Mutating a minibinder against a bacterial GCN5-related N-acetyltransferase

The target was a bacterial GCN5-related N-acetyltransferase.

Target sequence: MKGFPCVPGPDLVVSLHTRRLILDPLDVADAAAVFRYRSLPSVRRFQMWEPGSPEEVASFLREPGRREWETPGVWHQLGLRERGGGALVGDCGFRCPVEDPRQGEIGITLAPEAQGKGLAAEALRALLEYLFVRRGMHRVFGSVDPENRPCRNLLHRVGMRQEAHFVSSLWFKGAWVDDLVFAMLEREHEPMGERL

Starting binder, 81 residues: MIIVARRIYPDGRVRRVEIEDRGDPEIAILLRAVRLSLGSGLSRPSRVDYQFDVEDDSGRTIHAVVDPVPEQREIAERLLS

Here is the predicted structure of the unmutated complex.
């Protein structure tokens, strides 16, 4: 298994290593950085969460259930840190639906200055590997606004397929919007250890 | 604080309630679920999704889609009943 030995303990749930990134749990010290990029209009346009201050982000990161990685219904967040300098360039996460925690919903947010460099795809491939291989997920999916073309292209690039378009079905920030669902099944996942 | 809870049922009905919370322990359970639902995802079309709008003391509103565990679901359904 290439590059992702996850040895979980109560306080050390996930640490994923890629060529350019380390993905590990966000912590309170990250709050100012997370607030900076998530509060930008271009970033928050497609995000349900619009943090109001670094203190709100710190409170979010401090919630005890955030690090209980087996808890369904909760978003578990990983910081995307560049190797060498450790700069936080974004975050990603997963949530296991309460009805069937053998599925995982994923999401990712990059700071604008980190976009266009393949970092999101690199991070998502590592997260998919973790979810399918280490967590034994049956299915992984993501919800995407049709107008979010960069995200749609990203999910295609990491091997996920659009399987649904729900029309005017999501109440989002005071309006009815469409929702695209991308998914991947365990049997469709190509482990990173294979010469792809 | 003011909480708007909303559920969209599979048949398209929408149930909505507005609550002024004054420290109710059951509301505190739902508010923790709201905070833990903030993260990387938007939402998913599901009959079990609950939407919460929570207005803080500064007038700012936090919007969340919650996938509740059974205890949280029971509380939310009582509020929406």
């Amino acid at each position: 298994m290439k590059g992702f030995p996850c040895v979980p303990g109560p306080d050390l749930v996930v640490s994923l290593h890629t060529r350019r990134l380390i993905l590990d749990p966000l912590d309170v010290a990250d709050a100012a950085a997370v607030f900076r990029y998530r509060s930008l209009p271009s970033v928050r346009r497609f995000q349900m969460w619009e943090p109001g201050s670094p203190e709100e982000v710190a409170s979010f990161l401090r919630e005890p259930g955030r690090r209980e990685w087996e808890t369904p219904g909760v978003w578990h967040q990983l910081g995307l840190r560049e190797r060498g300098g450790g700069a936080l360039v974004g975050d990603c996460g997963f949530r296991c639906p309460v009805e069937d925690p053998r599925q995982g919903e994923i999401g990712i947010t990059l700071a604008p200055e980190a976009q266009g460099k393949g970092l999101a795809a690199e991070a998502l491939r590592a997260l998919l590997e973790y979810l399918f291989v280490r967590r034994g997920m049956h299915r992984v999916f993501g919800s995407v606004d049709p107008e979010n073309r960069p995200c749609r292209n990203l999910l295609h690039r990491v091997g996920m397929r659009q399987e649904a378009h729900f029309v005017s079905s999501l109440w989002f920030k005071g309006a009815w919007v469409d929702d695209l669902v991308f998914a991947m099944l365990e049997r469709e996942h190509e482990p990173m250890g294979e010469r792809l | 604080m003011i909480i708007v809870a909303r559920r969209i049922y599979p048949d398209g009905r929408v149930r909505r309630v507005e609550i002024e919370d004054r420290g109710d322990p059951e509301i505190a359970i739902l508010l923790r679920a709201v905070r833990l639902s903030l993260g990387s995802g938007l939402s998913r079309p599901s009959r079990v999704d609950y939407q919460f709008d929570v207005e803080d003391d500064s007038g700012r509103t936090i919007h969340a889609v919650v996938d509740p565990v059974p205890e949280q679901r029971e509380i939310a359904e009582r509020l929406l009943s």

Every structure and every judgment of binding here came from computation, not from experiment.

1. The aspartate 67 to glutamate variant was predicted to bind less tightly than its parent, the starting design. From a binder loop, Asp67 had made a salt bridge with target Arg95, packed against target Val98 and hydrogen-bonded to that residue's backbone. Glutamate kept the charge, but the variant could not be placed reliably on the target. The extra methylene probably carried the carboxylate beyond the spot where it best served both partners. Aspartate stayed.

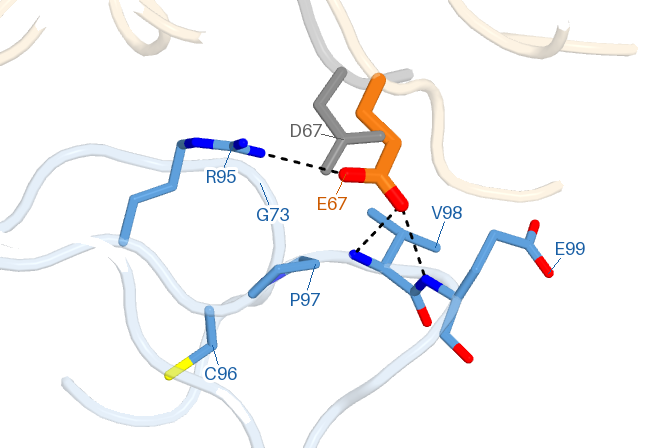
Aspartate 67 to glutamate near target Arg95, Val98 and Glu99, with the old side chain gray, the new one orange and target residues blue. Each close-up shows one of several predicted models, with close polar atoms joined by dashes; only those that persist from model to model count as bonds in the text.

2. In terms of predicted binding, proline 45 to serine made the binder superior to the parent. Pro45, in the loop after the first helix, had rested on target Phe166, whereas the serine found no lasting partner. The gains were next door: binder Leu42 picked up target Met48 and a backbone hydrogen bond to Glu105, and binder Ser43 bonded to target Trp75. Some contacts lapsed, including binder Leu42 with target Val144 and binder Gly39 with target Arg38. Removing the proline ring presumably let the loop settle differently. This variant became the parent.

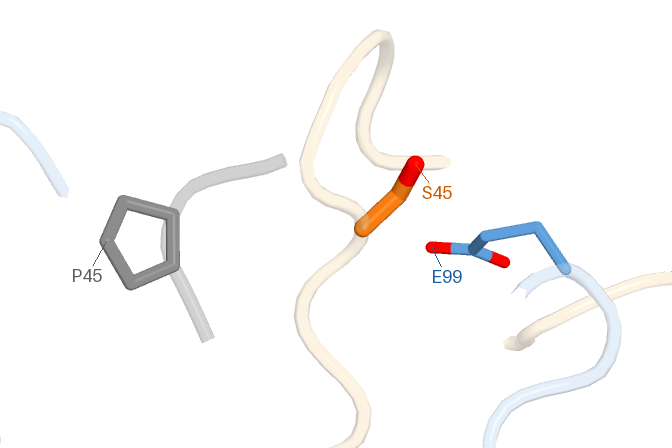
Proline 45 to serine near target Glu99, with the two binders superimposed.

3. Leucine 38 to arginine with serine 45 to threonine was predicted to reduce affinity sharply. Binder Leu38, in the same loop, had packed against target Trp49 and Phe60 while its backbone bonded to Arg66; Ser45 had no regular contact. The variant gave no dependable complex. Forcing a charge into a leucine's place on that aromatic patch seemed the likelier trouble, though the branched threonine could also have disturbed the loop. Neither mutation was kept.

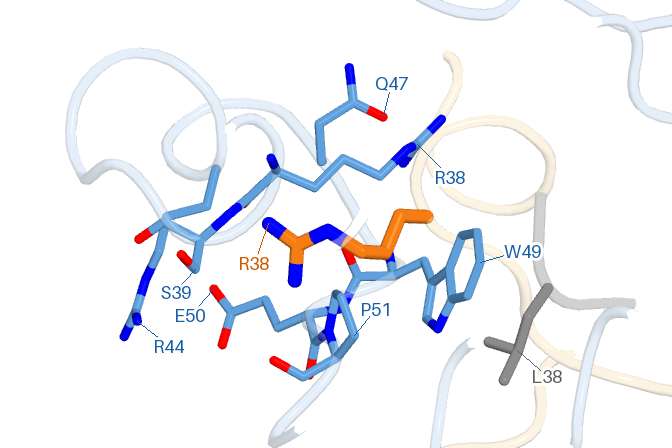
Leucine 38 to arginine near target Arg38, Trp49 and Glu50, with the two binders superimposed.

4. For aspartate 67 to glutamate with proline 68 to histidine, modelled binding was much weaker than the parent's. Binder Asp67 had still been holding target Arg95 and Val98, while Pro68 only grazed Val98. No trustworthy arrangement emerged for the variant. Glutamate had already been unfavorable alone, and losing the adjacent proline may have further loosened the loop that presented the carboxylate. The parent stood.

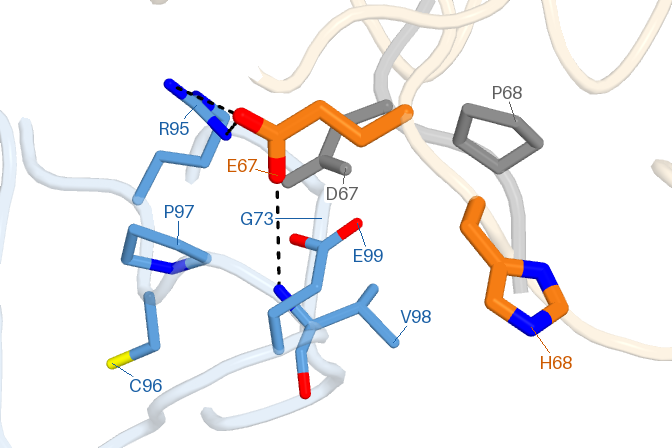
Aspartate 67 to glutamate and proline 68 to histidine beside target Arg95, Pro97 and Val98.

5. Leucine 38 to alanine with serine 43 to proline lowered predicted affinity a great deal. The model could not settle on a bound position, but the parent showed what was at stake. Alanine would cover little of target Trp49 and Phe60, where the leucine had sat. Binder Ser43 had hydrogen-bonded to target Trp75 and touched Arg95, and proline offered neither a hydroxyl nor a backbone NH. Either change could have been costly, and both were dropped.

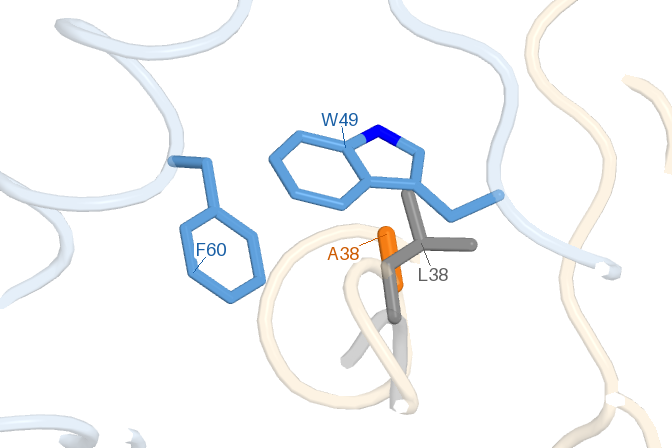
Leucine 38 to alanine opposite target Trp49 and Phe60.

6. With arginine 32 to histidine and serine 46 to glycine, expected affinity rose above the parent's. On the binder's first helix, Arg32 had simply lain against target Glu63. Histidine kept that contact, added a hydrogen bond to it and also touched Pro64, while the backbone of binder Leu36 gained a bond to target Arg66. Glycine gave up the hydrogen bond from Ser46 to target Glu99, but may have allowed the loop an easier turn. Their contributions could not be separated, and both went forward.

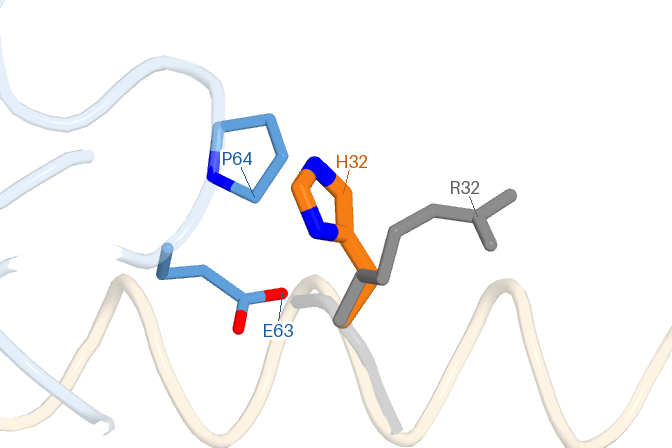
Arginine 32 to histidine beside target Glu63 and Pro64.

7. The variant carrying leucine 38 to methionine and alanine 64 to phenylalanine was predicted to bind far less tightly than the parent. Its position on the target was uncertain. Methionine was still hydrophobic, but lacked the branched shape that leucine had set against target Trp49 and Phe60. Ala64, on the binder's fourth strand, had only brushed target Met48, and a phenyl ring there might have crowded the interface or the binder's own fold. Both were discarded.

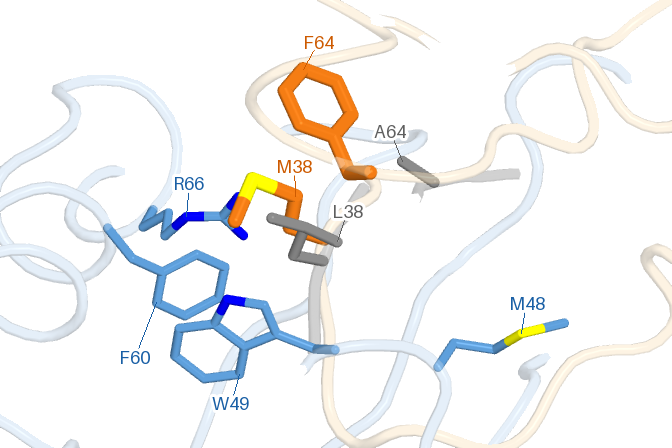
Leucine 38 to methionine and alanine 64 to phenylalanine with target Met48, Trp49, Phe60 and Arg66.

8. Glutamate 55 to arginine with valine 65 to proline left the binder inferior to the parent in computed binding. Position 55, on the third strand, had no consistent target contact with either charge. On the fourth strand, proline packed against target Met48, which valine had hardly reached. Binder Arg44 gained a salt bridge to target Asp145, and binder Gly39 regained target Arg38. However, binder Leu42 lost target Met48 and Glu105, and binder Ser43 lost its bond to target Trp75. That trade may have been a poor one, though the contacts did not show which mutation drove it. The parent was retained.

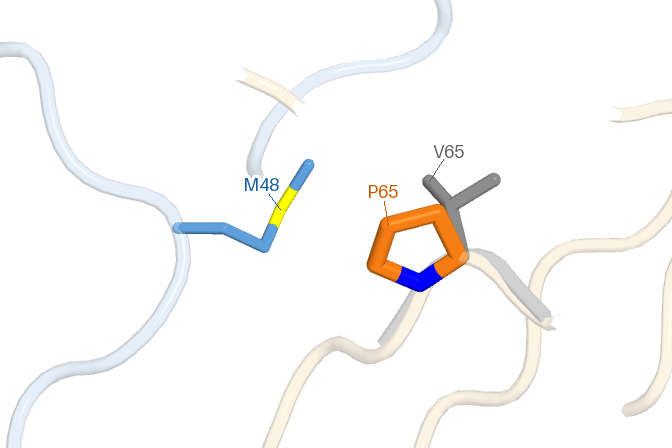
Valine 65 to proline next to target Met48.

9. Leucine 42 to glutamate with glutamine 51 to tyrosine was predicted to cut affinity severely. Binder Leu42 had lain against target Met48, Ser143 and Leu170, with its backbone bonded to Glu105. Gln51, on the binder's third strand, had packed on target Trp171 and bonded to its backbone. The variant had no convincing bound model. A carboxylate probably suited neither the leucine's greasy surroundings nor the nearby acid, and tyrosine may have been too long to replace the glutamine's bond. Neither was adopted.

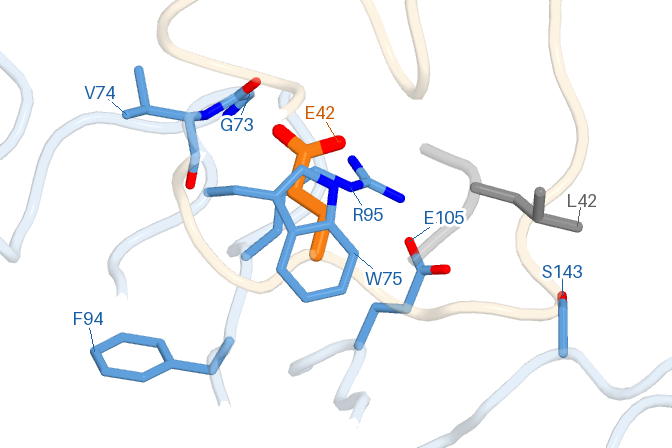
Leucine 42 to glutamate near target Trp75, Arg95, Glu105 and Ser143, with the two binders superimposed.

10. For leucine 42 to phenylalanine with valine 65 to proline, modelled binding was stronger than the parent's. The binder shifted, and Phe42 left the leucine's partners for a largely hydrophobic pocket lined by target Ile106, Gly107, Ile108, Val144, Cys151 and Leu155. Pro65 again packed against target Met48. The backbone of binder Gly39 gained bonds to target Arg38 and Gln77, while binder Leu36 and Leu38 lost theirs to target Arg66, and binder Ser40 lost its backbone bond to Gln77. Burial of the ring was the most plausible source of the gain, although phenylalanine was never tested alone. Both mutations entered the parent.

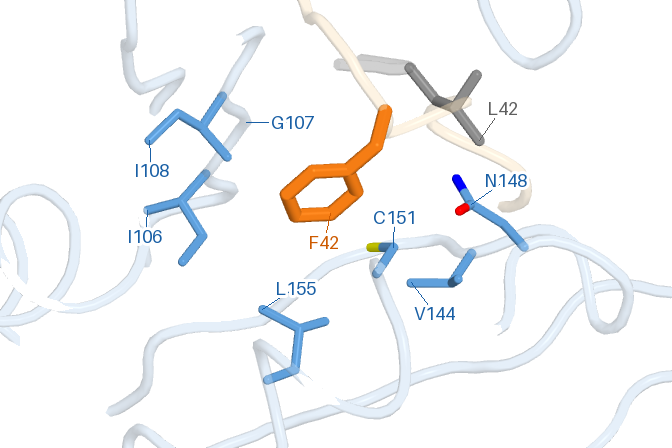
Leucine 42 to phenylalanine with target Ile106, Ile108, Val144, Cys151 and Leu155, the two binders superimposed.

11. Alanine 5 to leucine with aspartate 53 to glutamate raised predicted affinity. On the binder's third strand, Asp53 had lacked a stable partner, whereas the longer glutamate reached target Trp171 and hydrogen-bonded to it. Position 5, on the first strand, made no sustained target contact before or after. The new bond offered the simplest explanation, but leucine could have helped within the binder. Both were carried forward.

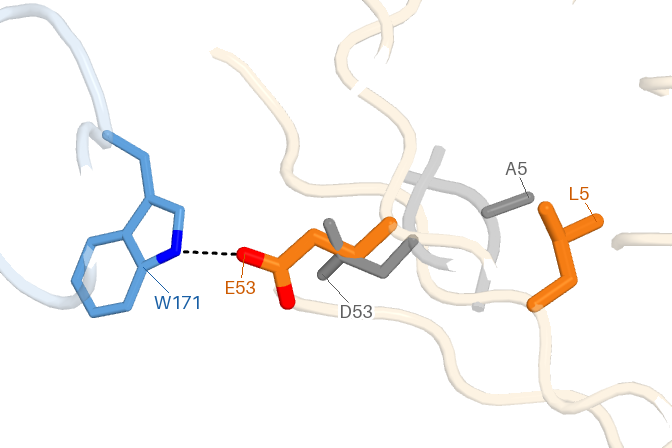
Aspartate 53 to glutamate and alanine 5 to leucine, shown with target Trp171.

12. With leucine 36 to aspartate and proline 70 to tryptophan, expected affinity fell far below the parent's. Leu36, on the binder's first helix, had packed against target Glu63, Arg66 and Val74 and shared a main-chain hydrogen bond with Trp75. Pro70, on the second helix, had not engaged the target. No reliable complex was obtained. Aspartate would have removed nonpolar packing and brought a like charge toward target Glu63, while any effect of the tryptophan remained unknown. The parent was unchanged.

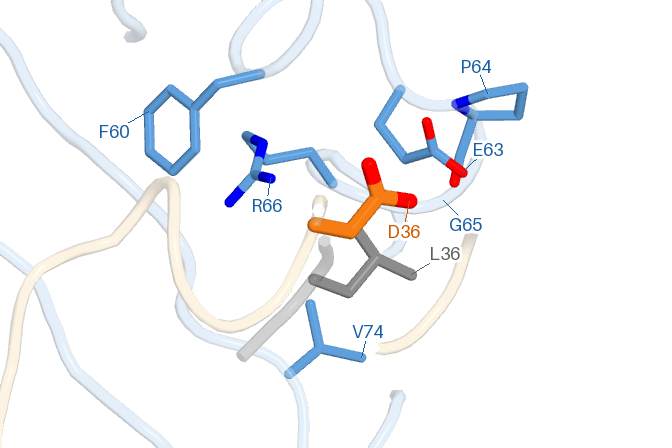
Leucine 36 to aspartate near target Glu63, Arg66 and Val74, with the two binders superimposed.

13. The variant with serine 40 to aspartate and phenylalanine 42 to tyrosine was predicted to bind much less tightly than the parent. It could not be positioned with any certainty. Binder Ser40 had sat against target Trp75, and Phe42 had occupied the pocket around target Ile108, Val144 and Cys151. The pair would have pressed a charge against an indole and buried a hydroxyl among mostly nonpolar groups, either of which could be expensive. Both were set aside.

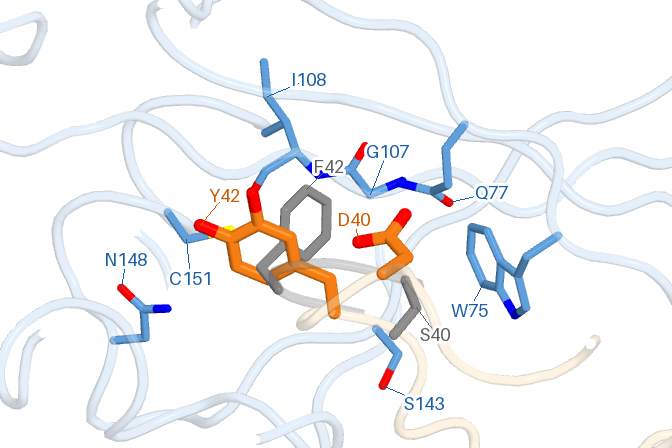
Phenylalanine 42 to tyrosine and serine 40 to aspartate among target Trp75, Gln77, Ile108 and Cys151.

14. Arginine 6 to tryptophan with leucine 36 to valine made the binder inferior to the parent in predicted binding. On the first strand, Trp6 packed against target Trp171 and Trp176, where arginine had only skimmed Trp171. Yet binder Glu53 lost its hydrogen bond to that same target residue, and binder Asp67 lost target Gly73. The shorter Val36 kept target Glu63, Val74 and the main-chain bond to Trp75, but no longer reached Arg66. The added aromatic packing apparently did not cover these losses, and neither mutation was kept.

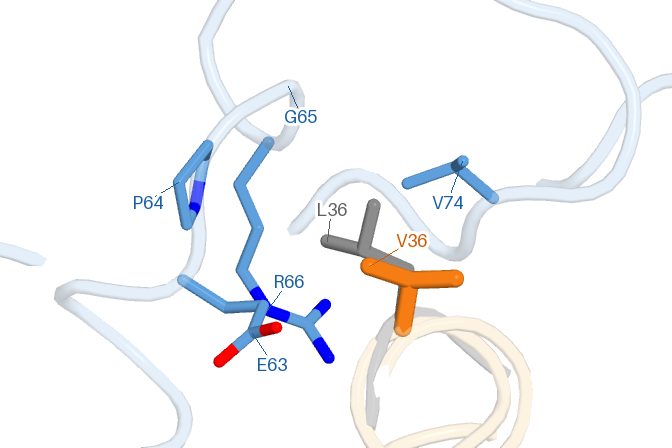
Leucine 36 to valine beside target Glu63, Arg66 and Val74.

15. Leucine 36 to valine with aspartate 67 to glutamate was predicted to reduce affinity relative to the parent. Binder Val36 again fell short of target Arg66. Binder Glu67 preserved the salt bridge to target Arg95 and the bond to the Val98 backbone, exchanged Gly73 for Pro97, and added a bond to the Glu99 backbone. That also put its charge close to the Glu99 carboxylate, a repulsion that might have contributed in the earlier variants with this mutation. Elsewhere, binder Val69 gained target Val98 and binder Ile8 lost target Trp176. Both mutations were rejected.

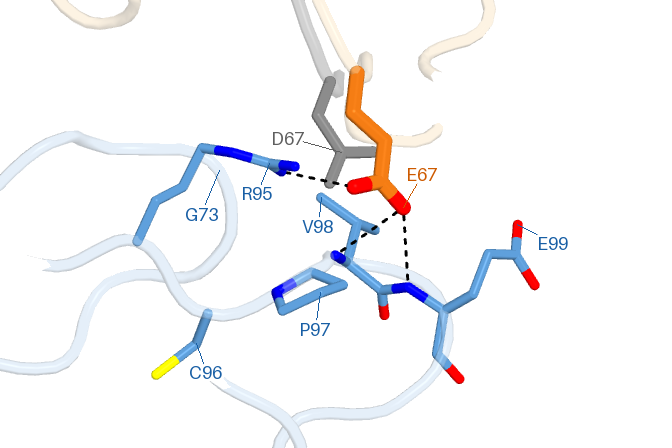
Aspartate 67 to glutamate beside target Arg95, Pro97, Val98 and Glu99.

The best design was variant 11, predicted to bind far better than the start and with a confidently modelled interface. It carried Leu5, His32, Phe42, Ser45, Gly46, Glu53 and Pro65.

Final binder: MIIVLRRIYPDGRVRRVEIEDRGDPEIAILLHAVRLSLGSGFSRSGRVDYQFEVEDDSGRTIHAPVDPVPEQREIAERLLS

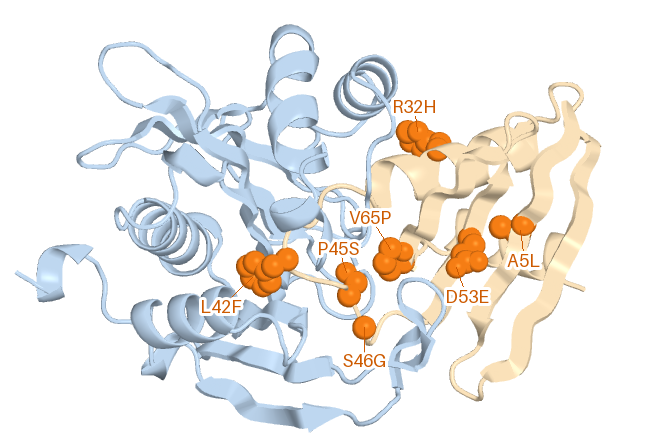
The whole final complex, with the target pale blue, the binder pale orange and side chains that differ from the start as orange spheres.

Against this target, the predictions favored three hydrophobic anchors on the binder: Phe42 in the pocket around target Ile108, Val144 and Leu155, Leu38 on target Trp49 and Phe60, and Leu36 spanning target Glu63, Arg66 and Val74. They also favored small residues without proline's constraint at binder positions 45 and 46. In the final model that loop followed the target's strand, with binder Ser43 and Ser45 bonding to target Glu105, and binder Arg44 and Arg47 pairing with target Asp179, Arg44 also with Asp145.

Around those anchors, the models preferred polar side chains of the right reach: binder His32 and Arg35 at target Glu63, binder Arg60 at target Glu56, a glutamate at 53 for target Trp171, and the shorter aspartate at 67 for target Arg95. They argued against lengthening binder residue 67, shortening 36, replacing Leu38, or putting charges or hydroxyls on the anchors. Only the mutations at 45 and 67 were ever tested singly, so the other preferences remained inferences from paired changes.